# Mutating an antibody Fv against a primosomal protein N domain

The starting design was an antibody Fv whose loops lay across helix, loop and strand surfaces of its target, a primosomal protein N C-terminal domain-containing protein from an Acidobacteriota bacterium (possibly just one domain). All structures and binding effects here are model predictions, not experimental findings.

Target: MHYPPSTALANVIAQHAKLEEAARVATEIGKFLERLDAPEQRIKVLGPTPAPLARIEGRYRIQFLLKSISRARLHEVLRRLADECDRQGIPPQSVMIDMDPVSIM

Starting design: VH: QVQLQESGPGLVKPSQTLSLTCTVSGYSVDDGYFWNWIRQHPGKGLEWIGYIFVEDMKAYNPSLKSRVTISRDTSKNQFSLKLSSVTAADTAVYYCARLSSGSSYWGQGTLVTVSS VL: DVVMTQSPLSLPVTLGQPASISCRSSQSLLLSDGNSVLEWFQQRPGQSPRLLIYGASNRASGVPDRFSGSGSGTDFTLKISRVEAEDVGVYYCYQSMHLPFTFGQGTKLEIK

Structure prediction before any mutation:
Amino acid sequence: MHYPPSTALANVIAQHAKLEEAARVATEIGKFLERLDAPEQRIKVLGPTPAPLARIEGRYRIQFLLKSISRARLHEVLRRLADECDRQGIPPQSVMIDMDPVSIM
Amino acid sequence: QVQLQESGPGLVKPSQTLSLTCTVSGYSVDDGYFWNWIRQHPGKGLEWIGYIFVEDMKAYNPSLKSRVTISRDTSKNQFSLKLSSVTAADTAVYYCARLSSGSSYWGQGTLVTVSS
Amino acid sequence: DVVMTQSPLSLPVTLGQPASISCRSSQSLLLSDGNSVLEWFQQRPGQSPRLLIYGASNRASGVPDRFSGSGSGTDFTLKISRVEAEDVGVYYCYQSMHLPFTFGQGTKLEIK
């Protein structure tokens, strides 16, 4: 008996003190992820979804959850996303990318 | 203040399309909030249907599959739900809601009955 | 789908006594900064749901301080320190981290 393969997860969070700015960043992230999607359907993109305000700073947060059975593919997509955000002049503090530990077995 | 109001037919025949509109006042539907549809079957809990977000980004509950369409009309400050091929199982109170971290605004709900 | 499991489903409470409602999610709701994407709603008889708690532990505006939330990741609790007559209704936990968004089954609080 075999367990299913582990799923690699990542959170990508657009954040800003102003809702309109967080939404703008989330829109750019969404457009980028949509452009990547077509023939390489090994990344499942969930979102955007709202997230709680940052506890100390009160930033509006909008998140995407990315799932893949390929950790390498997920890392590649996240690197390309970071490059695109940089190219567009989106401040690094407005995009948080977190590679979550995946289930083992 | 933000207020949401559902409108639409209270009775829909099986196999037809359920169509509801949420009219929003006190705030623009063309902003950075998530505009949701949620339903509650008689005597039961809440079920999320889907949302519409900026740039027509949308998400739908897979349990409703391709039967759901959510759309926005910014000129009327409205967003709408269409649910096709309805059955008696779709009888519920339907709510529109703006849900965000730290706040929620709900319509009063409208009962939609699916019956011959 | 993330399953949200509430316990108990029926909660009769003596007026003025504390009440506690448990919610467990089948997947983690934890963000990397330590916040959990977990909300509690109250639905009084004949009314629309009302937000009580967001981010697992923060009271929404206008919510009395007898309501508190705690927990992280997968296990969460809503507490009412002293139940009042106006607290009668159904309480739902709700997650908006994983699509589709899902509610718990609801806990019906009644005065006995």
């Amino acid at each position: 008996m075999h367990y299913p393969p582990s799923t690699a997860l990542a959170n990508v969070i657009a954040q800003h003190a102003k809702l309109e700015e967080a939404a703008r960043v989330a829109t750019e992230i969404g457009k980028f992820l949509e452009r990547l999607d077509a023939p390489e359907q090994r990344i499942k993109v969930l979102g955007p979804t709202p997230a709680p305000l940052a506890r100390i700073e009160g930033r509006y947060r909008i998140q995407f959850l990315l799932k893949s059975i390929s950790r390498a593919r997920l890392h590649e997509v996240l690197r390309r996303l970071a490059d695109e955000c940089d190219r567009q002049g989106i401040p690094p503090q407005s995009v948080m990318i977190d590679m979550d530990p995946v289930s083992i077995m | 203040q933000v207020q949401l109001q559902e409108s639409g037919p209270g009775l829909v025949k099986p196999s037809q399309t359920l169509s509801l509109t949420c009219t929003v006042s006190g705030y623009s539907v063309d902003d950075g909030y998530f505009w949701n549809w949620i339903r509650q079957h008689p005597g039961k809990g809440l079920e999320w249907i889907g949302y519409i977000f900026v740039e027509d980004m949308k998400a739908y509950n897979p349990s409703l599959k391709s039967r759901v369409t959510i759309s926005r009309d910014t000129s009327k400050n409205q967003f709408s739900l269409k649910l096709s091929s309805v059955t008696a199982a779709d009888t519920a109170v339907y709510y529109c809601a703006r849900l965000s971290s730290g706040s929620s605004y709900w319509g009063q709900g409208t009962l939609v009955t699916v019956s011959s | 789908d993330v399953v949200m499991t509430q316990s108990p489903l029926s909660l009769p409470v003596t007026l003025g006594q504390p009440a506690s409602i448990s919610c467990r999610s089948s997947q983690s709701l934890l963000l990397s900064d330590g916040n959990s994407v977990l909300e509690w709603f109250q639905q009084r008889p004949g009314q629309s749901p009302r937000l009580l708690i967001y981010g697992a532990s923060n009271r929404a505006s206008g919510v009395p301080d007898r309501f508190s939330g705690s927990g992280s990741g997968t296990d969460f609790t809503l507490k009412i320190s002293r139940v009042e007559a106006e607290d009668v209704g159904v309480y739902y936990c709700y997650q908006s981290m994983h699509l589709p968004f899902t509610f718990g089954q609801g806990t019906k609080l009644e005065i006995k």

Numbering is sequential along each chain. Antibody residues are labelled heavy or light, and all others belong to the target.

The target's Pro48–Pro52 loop lay at the centre. Heavy Phe34 covered Pro48, Thr49, Pro50 and Ile62, heavy Phe53 met Ala23, Pro48 and Ile62, and heavy Tyr51 hydrogen-bonded to the Pro48 backbone. Light Leu31, Asn35 and Val37 surrounded Pro52, while light Asp33 formed a salt bridge with Arg61.

## Heavy Leu99Phe + light Ser36Thr

Predicted binding weakened relative to the starting design, the first running best. The original residues only grazed Pro50 and Pro52, respectively. The candidate could not be placed reliably, and such marginal contacts do not explain why.

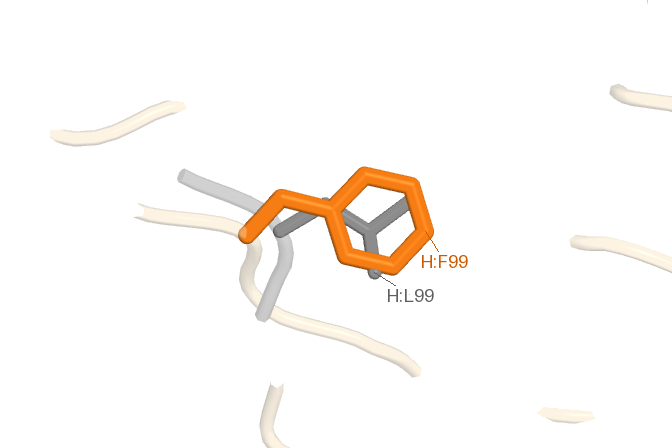
Heavy Leu99Phe on the earlier pose, with old side chain gray, new orange, and no target residue (otherwise blue) near enough to draw. Only one of the repeated predictions is pictured each time, with dashes for its possible hydrogen bonds; only those that persist from model to model count as bonds in the text.

## Heavy Phe34Asp + heavy Leu99Ser + light Leu31Arg + light Ser96Asp

This candidate was predicted to perform worse than the running best, and its position was uncertain. Charges replaced heavy Phe34, light Leu31 and light Ser96, all beside the proline-rich loop, which probably offered little compensation for burying them.

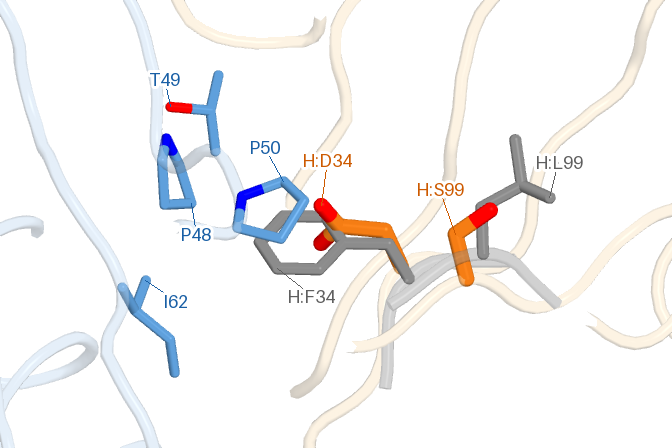
Heavy Phe34Asp + heavy Leu99Ser on the earlier pose, with Pro48, Thr49, Pro50 and Ile62.

## Heavy Phe34Tyr + heavy Glu55Ser

The computed outcome was negative for binding, with no dependable pose. Tyrosine added a hydroxyl to a ring in largely nonpolar surroundings, while serine shortened a side chain that had touched Thr27. Either could have been responsible.

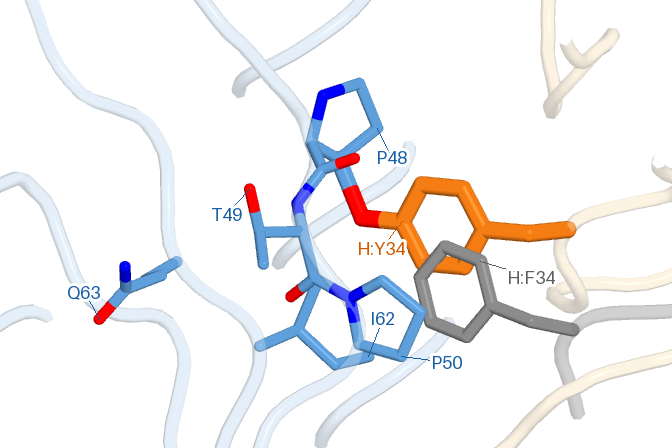
Heavy Phe34Tyr with Pro48, Thr49, Pro50, Ile62 and Gln63.

## Heavy Gly32Ala + heavy Phe53Tyr + light Leu31Ser + light Leu99Gln

Modelled binding strength shrank, and the placement was unresolved. Heavy Phe53 and both light leucines, which had touched Pro52, Leu46 and Thr49, became more polar, plausibly weakening hydrophobic packing.

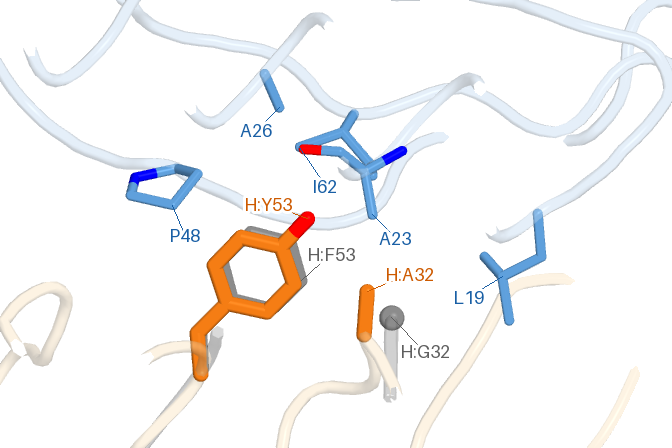
Heavy Phe53Tyr + heavy Gly32Ala on the earlier pose, with Leu19, Ala23, Pro48 and Ile62.

## Heavy Gly32Tyr + light Ser32Arg

The prediction put this candidate below the running best, without a trustworthy pose. Heavy Gly32 had skimmed Leu19, Ala23 and Ile62, and light Ser32 had hydrogen-bonded to Asp98. Arginine can pair with aspartate, but charge complementarity alone evidently did not assure a gain.

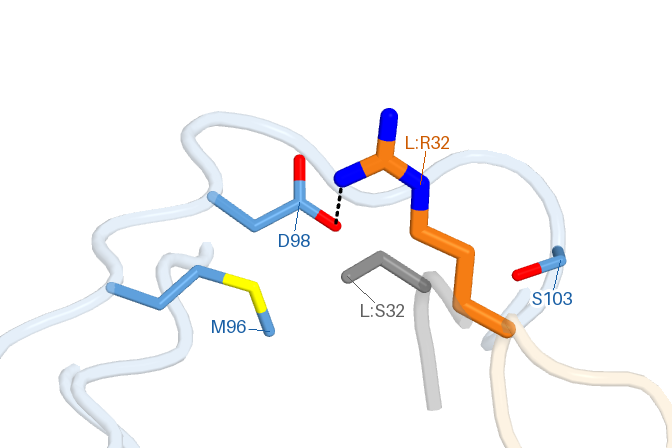
Light Ser32Arg with Met96, Asp98 and Ser103.

## Heavy Tyr33Asp + heavy Phe53His + light Ser32Leu + light Leu99Arg

The computed effect on binding was unfavorable, and no clear arrangement emerged. Polar or charged groups replaced the partners of Leu19, Ala23 and Leu46, while leucine could not keep serine's hydrogen bond to Asp98. Each was a plausible mismatch.

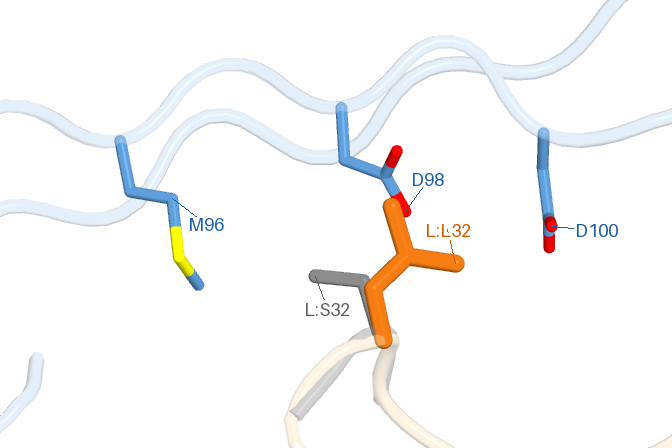
Light Ser32Leu on the earlier pose, with Met96, Asp98 and Asp100.

## Heavy Tyr33Phe + light Gln27Tyr + light Leu31Tyr + light Phe101Ile

Expected binding strength fell. The original residues had touched Leu19, Lys67 (faintly), Pro52 and Thr49, respectively. With the new pose uncertain, the contacts could not single out a cause.

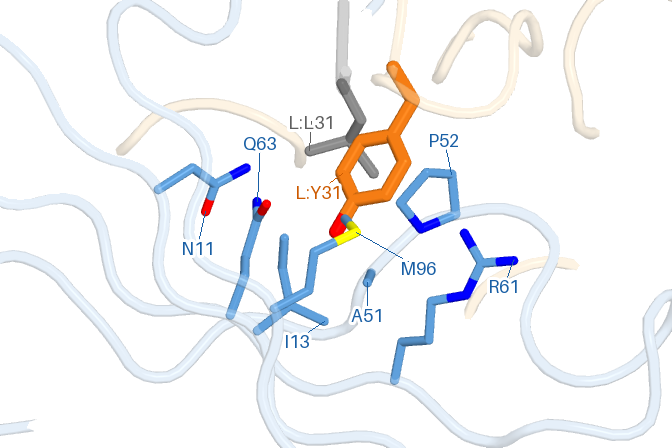
Light Leu31Tyr with Ile13, Ala51, Pro52, Arg61 and Gln63.

## Heavy Asp56Asn + light Leu31Ala

This candidate trailed the running best in the prediction and lacked a reliable placement. Heavy Asp56 had no steady target contact, so trimming the leucine against Pro52 was the likelier cause.

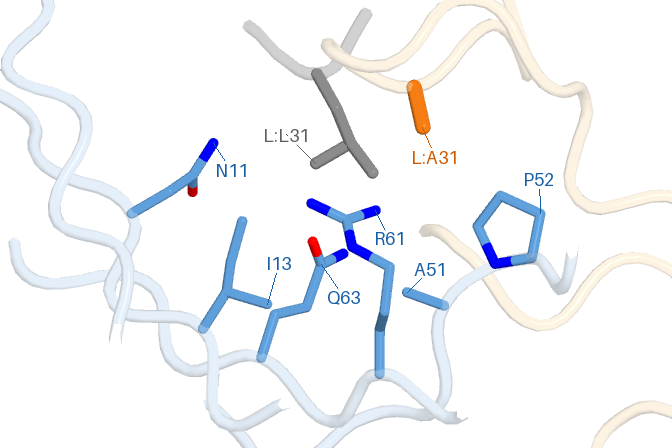
Light Leu31Ala with Ile13, Ala51, Pro52, Arg61 and Gln63.

## Heavy Tyr27Phe + heavy Tyr33His + heavy Phe34Trp + heavy Tyr51Met

The computed result was a loss for binding, with the pose left in doubt. Methionine lacked the hydroxyl with which heavy Tyr51 could bond to the Pro48 backbone, and tryptophan may have crowded the loop.

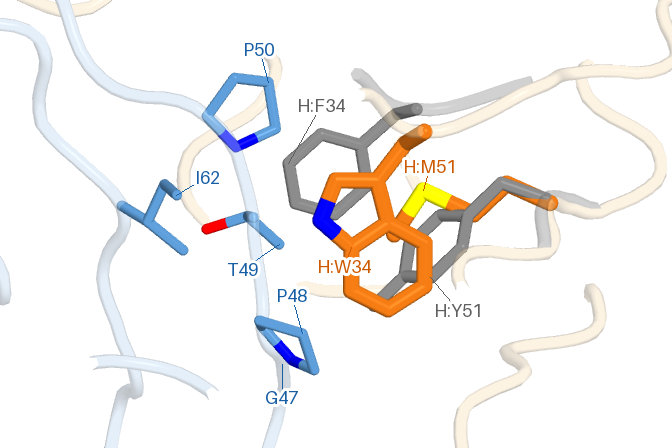
Heavy Phe34Trp + heavy Tyr51Met on the earlier pose, with Pro48, Thr49, Pro50 and Ile62.

## Heavy Ser100Gln + light Leu31Phe

Predicted binding strength grew, making this the running best. Where light Leu31 had met only Pro52, phenylalanine also reached Ile13, Ala51, Arg61 and Gln63, its broad ring apparently filling space between loop and strands. Heavy Gln100 touched Pro50, whereas serine had made no steady contact, so the credit may be shared. The gain came despite losing the heavy Phe34–Ile62 contact and the light Ser32–Asp98 hydrogen bond.

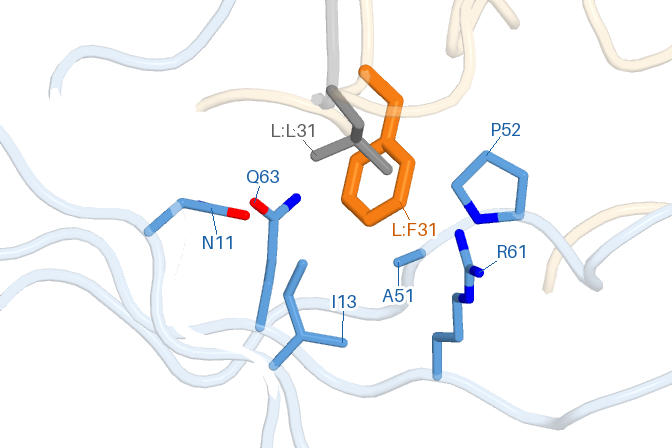
Light Leu31Phe with Ile13, Ala51, Pro52, Arg61 and Gln63.

## Heavy Gly32Tyr + light Phe31Gln

This candidate was predicted to perform worse than the new running best. Heavy Tyr32 lay against Leu19, Glu20 and Ala23, where glycine had made little contact. Light Gln31 kept Pro52 and hydrogen-bonded to Gln63, but gave up Ile13, Ala51 and Arg61. Neighboring contacts also shifted, yet the lost aromatic packing plausibly outweighed the additions.

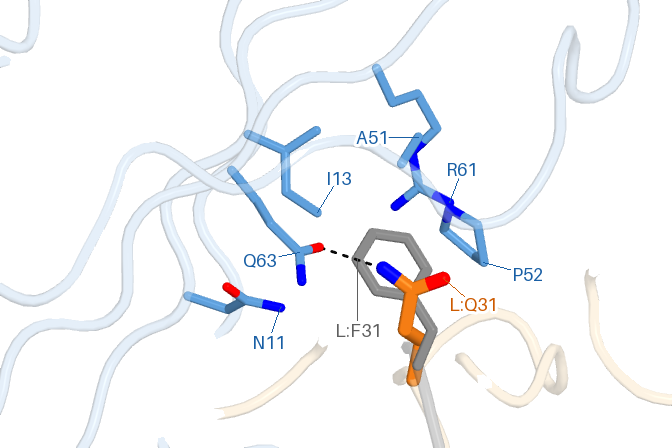
Light Phe31Gln with Ile13, Ala51, Pro52, Arg61 and Gln63.

## Heavy Phe53Leu + light Ser28Phe

The computed outcome was strongly negative for binding, with no credible pose. Leucine offered less surface to Ala23, Pro48 and Ile62, suggesting that hydrophobicity alone might not suffice. Light Ser28 had also hydrogen-bonded to the Ser103 backbone, which a phenylalanine side chain cannot do.

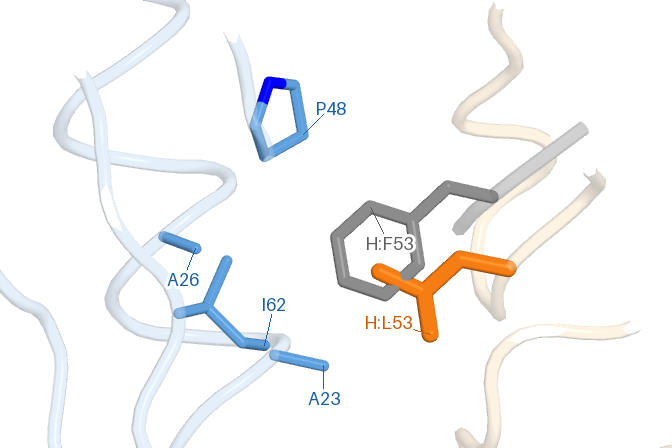
Heavy Phe53Leu with Ala23, Ala26, Pro48 and Ile62.

## Heavy Val29Ile + heavy Val54Asn + heavy Asp56Gly + light Ser96Thr

Modelled binding strength rose sharply, and this became the running best. Heavy Asn54 exchanged valine's contact with Ala23 for a hydrogen bond to Thr27, a polar partner on the helix. Light Thr96, one methyl larger than serine, turned a glancing contact with Pro50 into packing. Heavy Phe34 regained Ile62, and heavy Ser101 settled against Leu53. Heavy positions 29 and 56 had no steady target contact before or after, though indirect effects remained possible. No mutation's share was isolated.

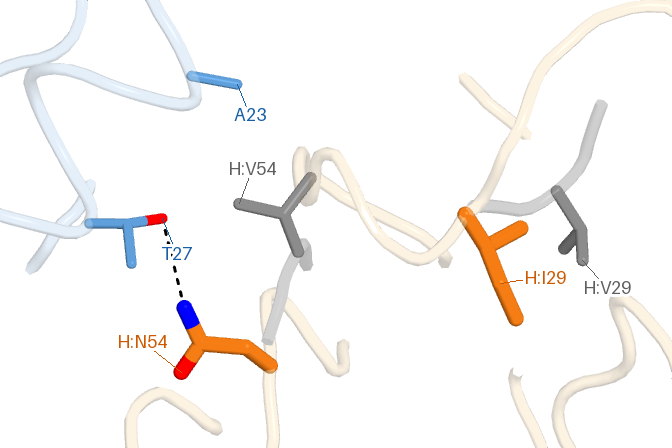
Heavy Val54Asn + heavy Val29Ile with Ala23 and Thr27.

## Heavy Tyr33His + heavy Tyr51Arg

The prediction placed this candidate far below the running best, with an uncertain pose. Heavy Tyr33 by now covered Leu19, Ala23 and Ile62, a nonpolar patch probably less suited to histidine. Arginine replaced the hydrogen-bond partner of Pro48 with a flexible, charged chain.

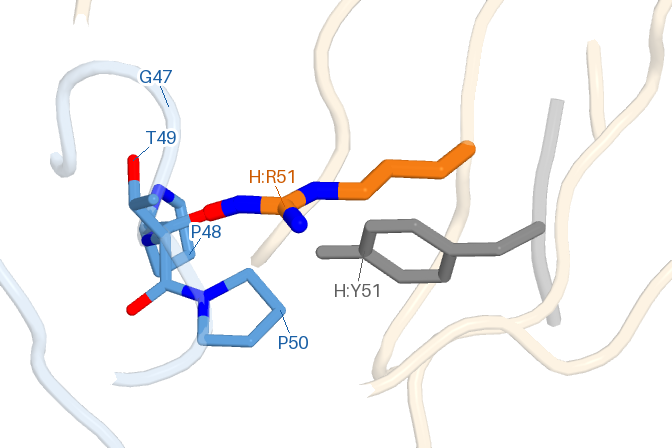
Heavy Tyr51Arg with Gly47, Pro48, Thr49 and Pro50.

## Heavy Phe53Ile + light Thr96Leu + light Leu99Ile + light Phe101Tyr

Computed binding suffered a large setback, and the candidate could not be positioned reliably. Heavy position 53 again lost its ring, while the light mutations reshaped the surface against Thr49 and Pro50. Most of these changes preserved hydrophobicity, suggesting that shape mattered.

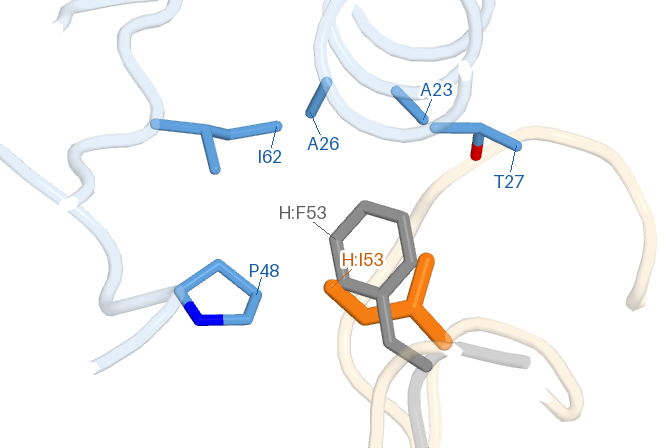
Heavy Phe53Ile on the earlier pose, with Ala23, Thr27, Pro48 and Ile62.

## Heavy Tyr27Phe + heavy Phe34His

Predicted binding strength dropped steeply, and the arrangement was unresolved. Heavy Tyr27, now against Glu20, lost its hydroxyl. Histidine put a smaller, more polar ring over Pro48, Thr49, Pro50 and Ile62, probably the greater disturbance.

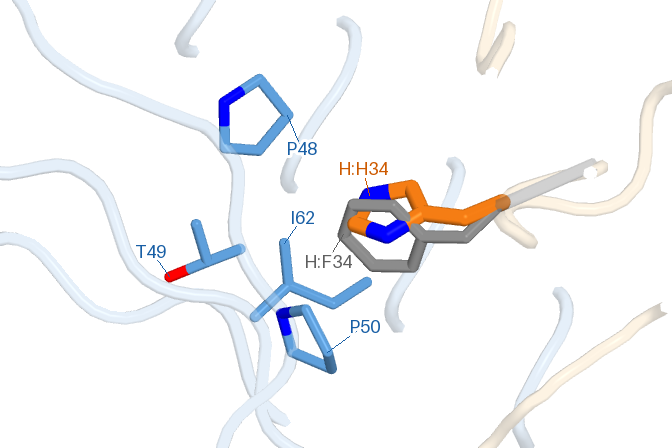
Heavy Phe34His on the earlier pose, with Pro48, Thr49, Pro50 and Ile62.

## The resulting design

The best design overall carried heavy Val29Ile + Val54Asn + Asp56Gly + Ser100Gln and light Leu31Phe + Ser96Thr. It was predicted to bind far better than the start, with a confidently modelled interface.

Final design: VH: QVQLQESGPGLVKPSQTLSLTCTVSGYSIDDGYFWNWIRQHPGKGLEWIGYIFNEGMKAYNPSLKSRVTISRDTSKNQFSLKLSSVTAADTAVYYCARLQSGSSYWGQGTLVTVSS VL: DVVMTQSPLSLPVTLGQPASISCRSSQSLLFSDGNSVLEWFQQRPGQSPRLLIYGASNRASGVPDRFSGSGSGTDFTLKISRVEAEDVGVYYCYQTMHLPFTFGQGTKLEIK

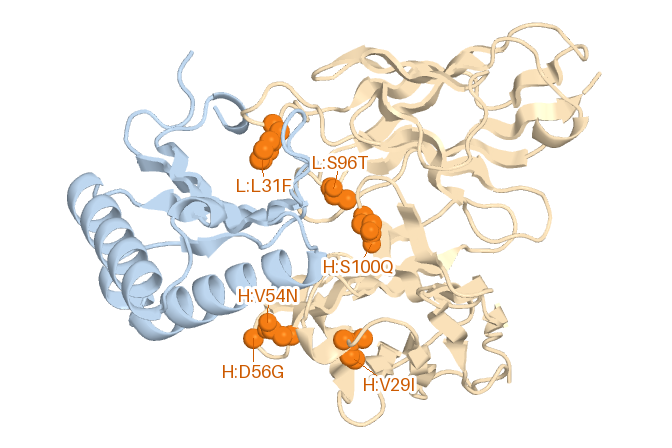
The final complex, with target pale blue, binder pale orange and mutated side chains as orange spheres.

## What the target wants

The predictions favored aromatic cover around the proline-rich loop: heavy Phe34 over Pro48–Pro50 and Ile62, heavy Phe53 and Tyr33 against Ala23 and Ile62, and light Phe31 across Ala51, Pro52, Arg61 and Gln63. Light Thr96, Leu99 and Phe101 completed the packing at Thr49 and Pro50.

Polar groups in the favored design had specific partners. Heavy Tyr51 bonded to the Pro48 backbone and heavy Asn54 to Thr27, while heavy Asp31 and light Asp33 paired with Arg24 and Arg61.

The predictions disfavored candidates that added charge beside the prolines, made light position 31 small or polar, or replaced heavy Tyr33, Phe34, Tyr51 or Phe53, even with other aromatics. Because mutations always came in groups, these preferences remain inferences about the individual positions.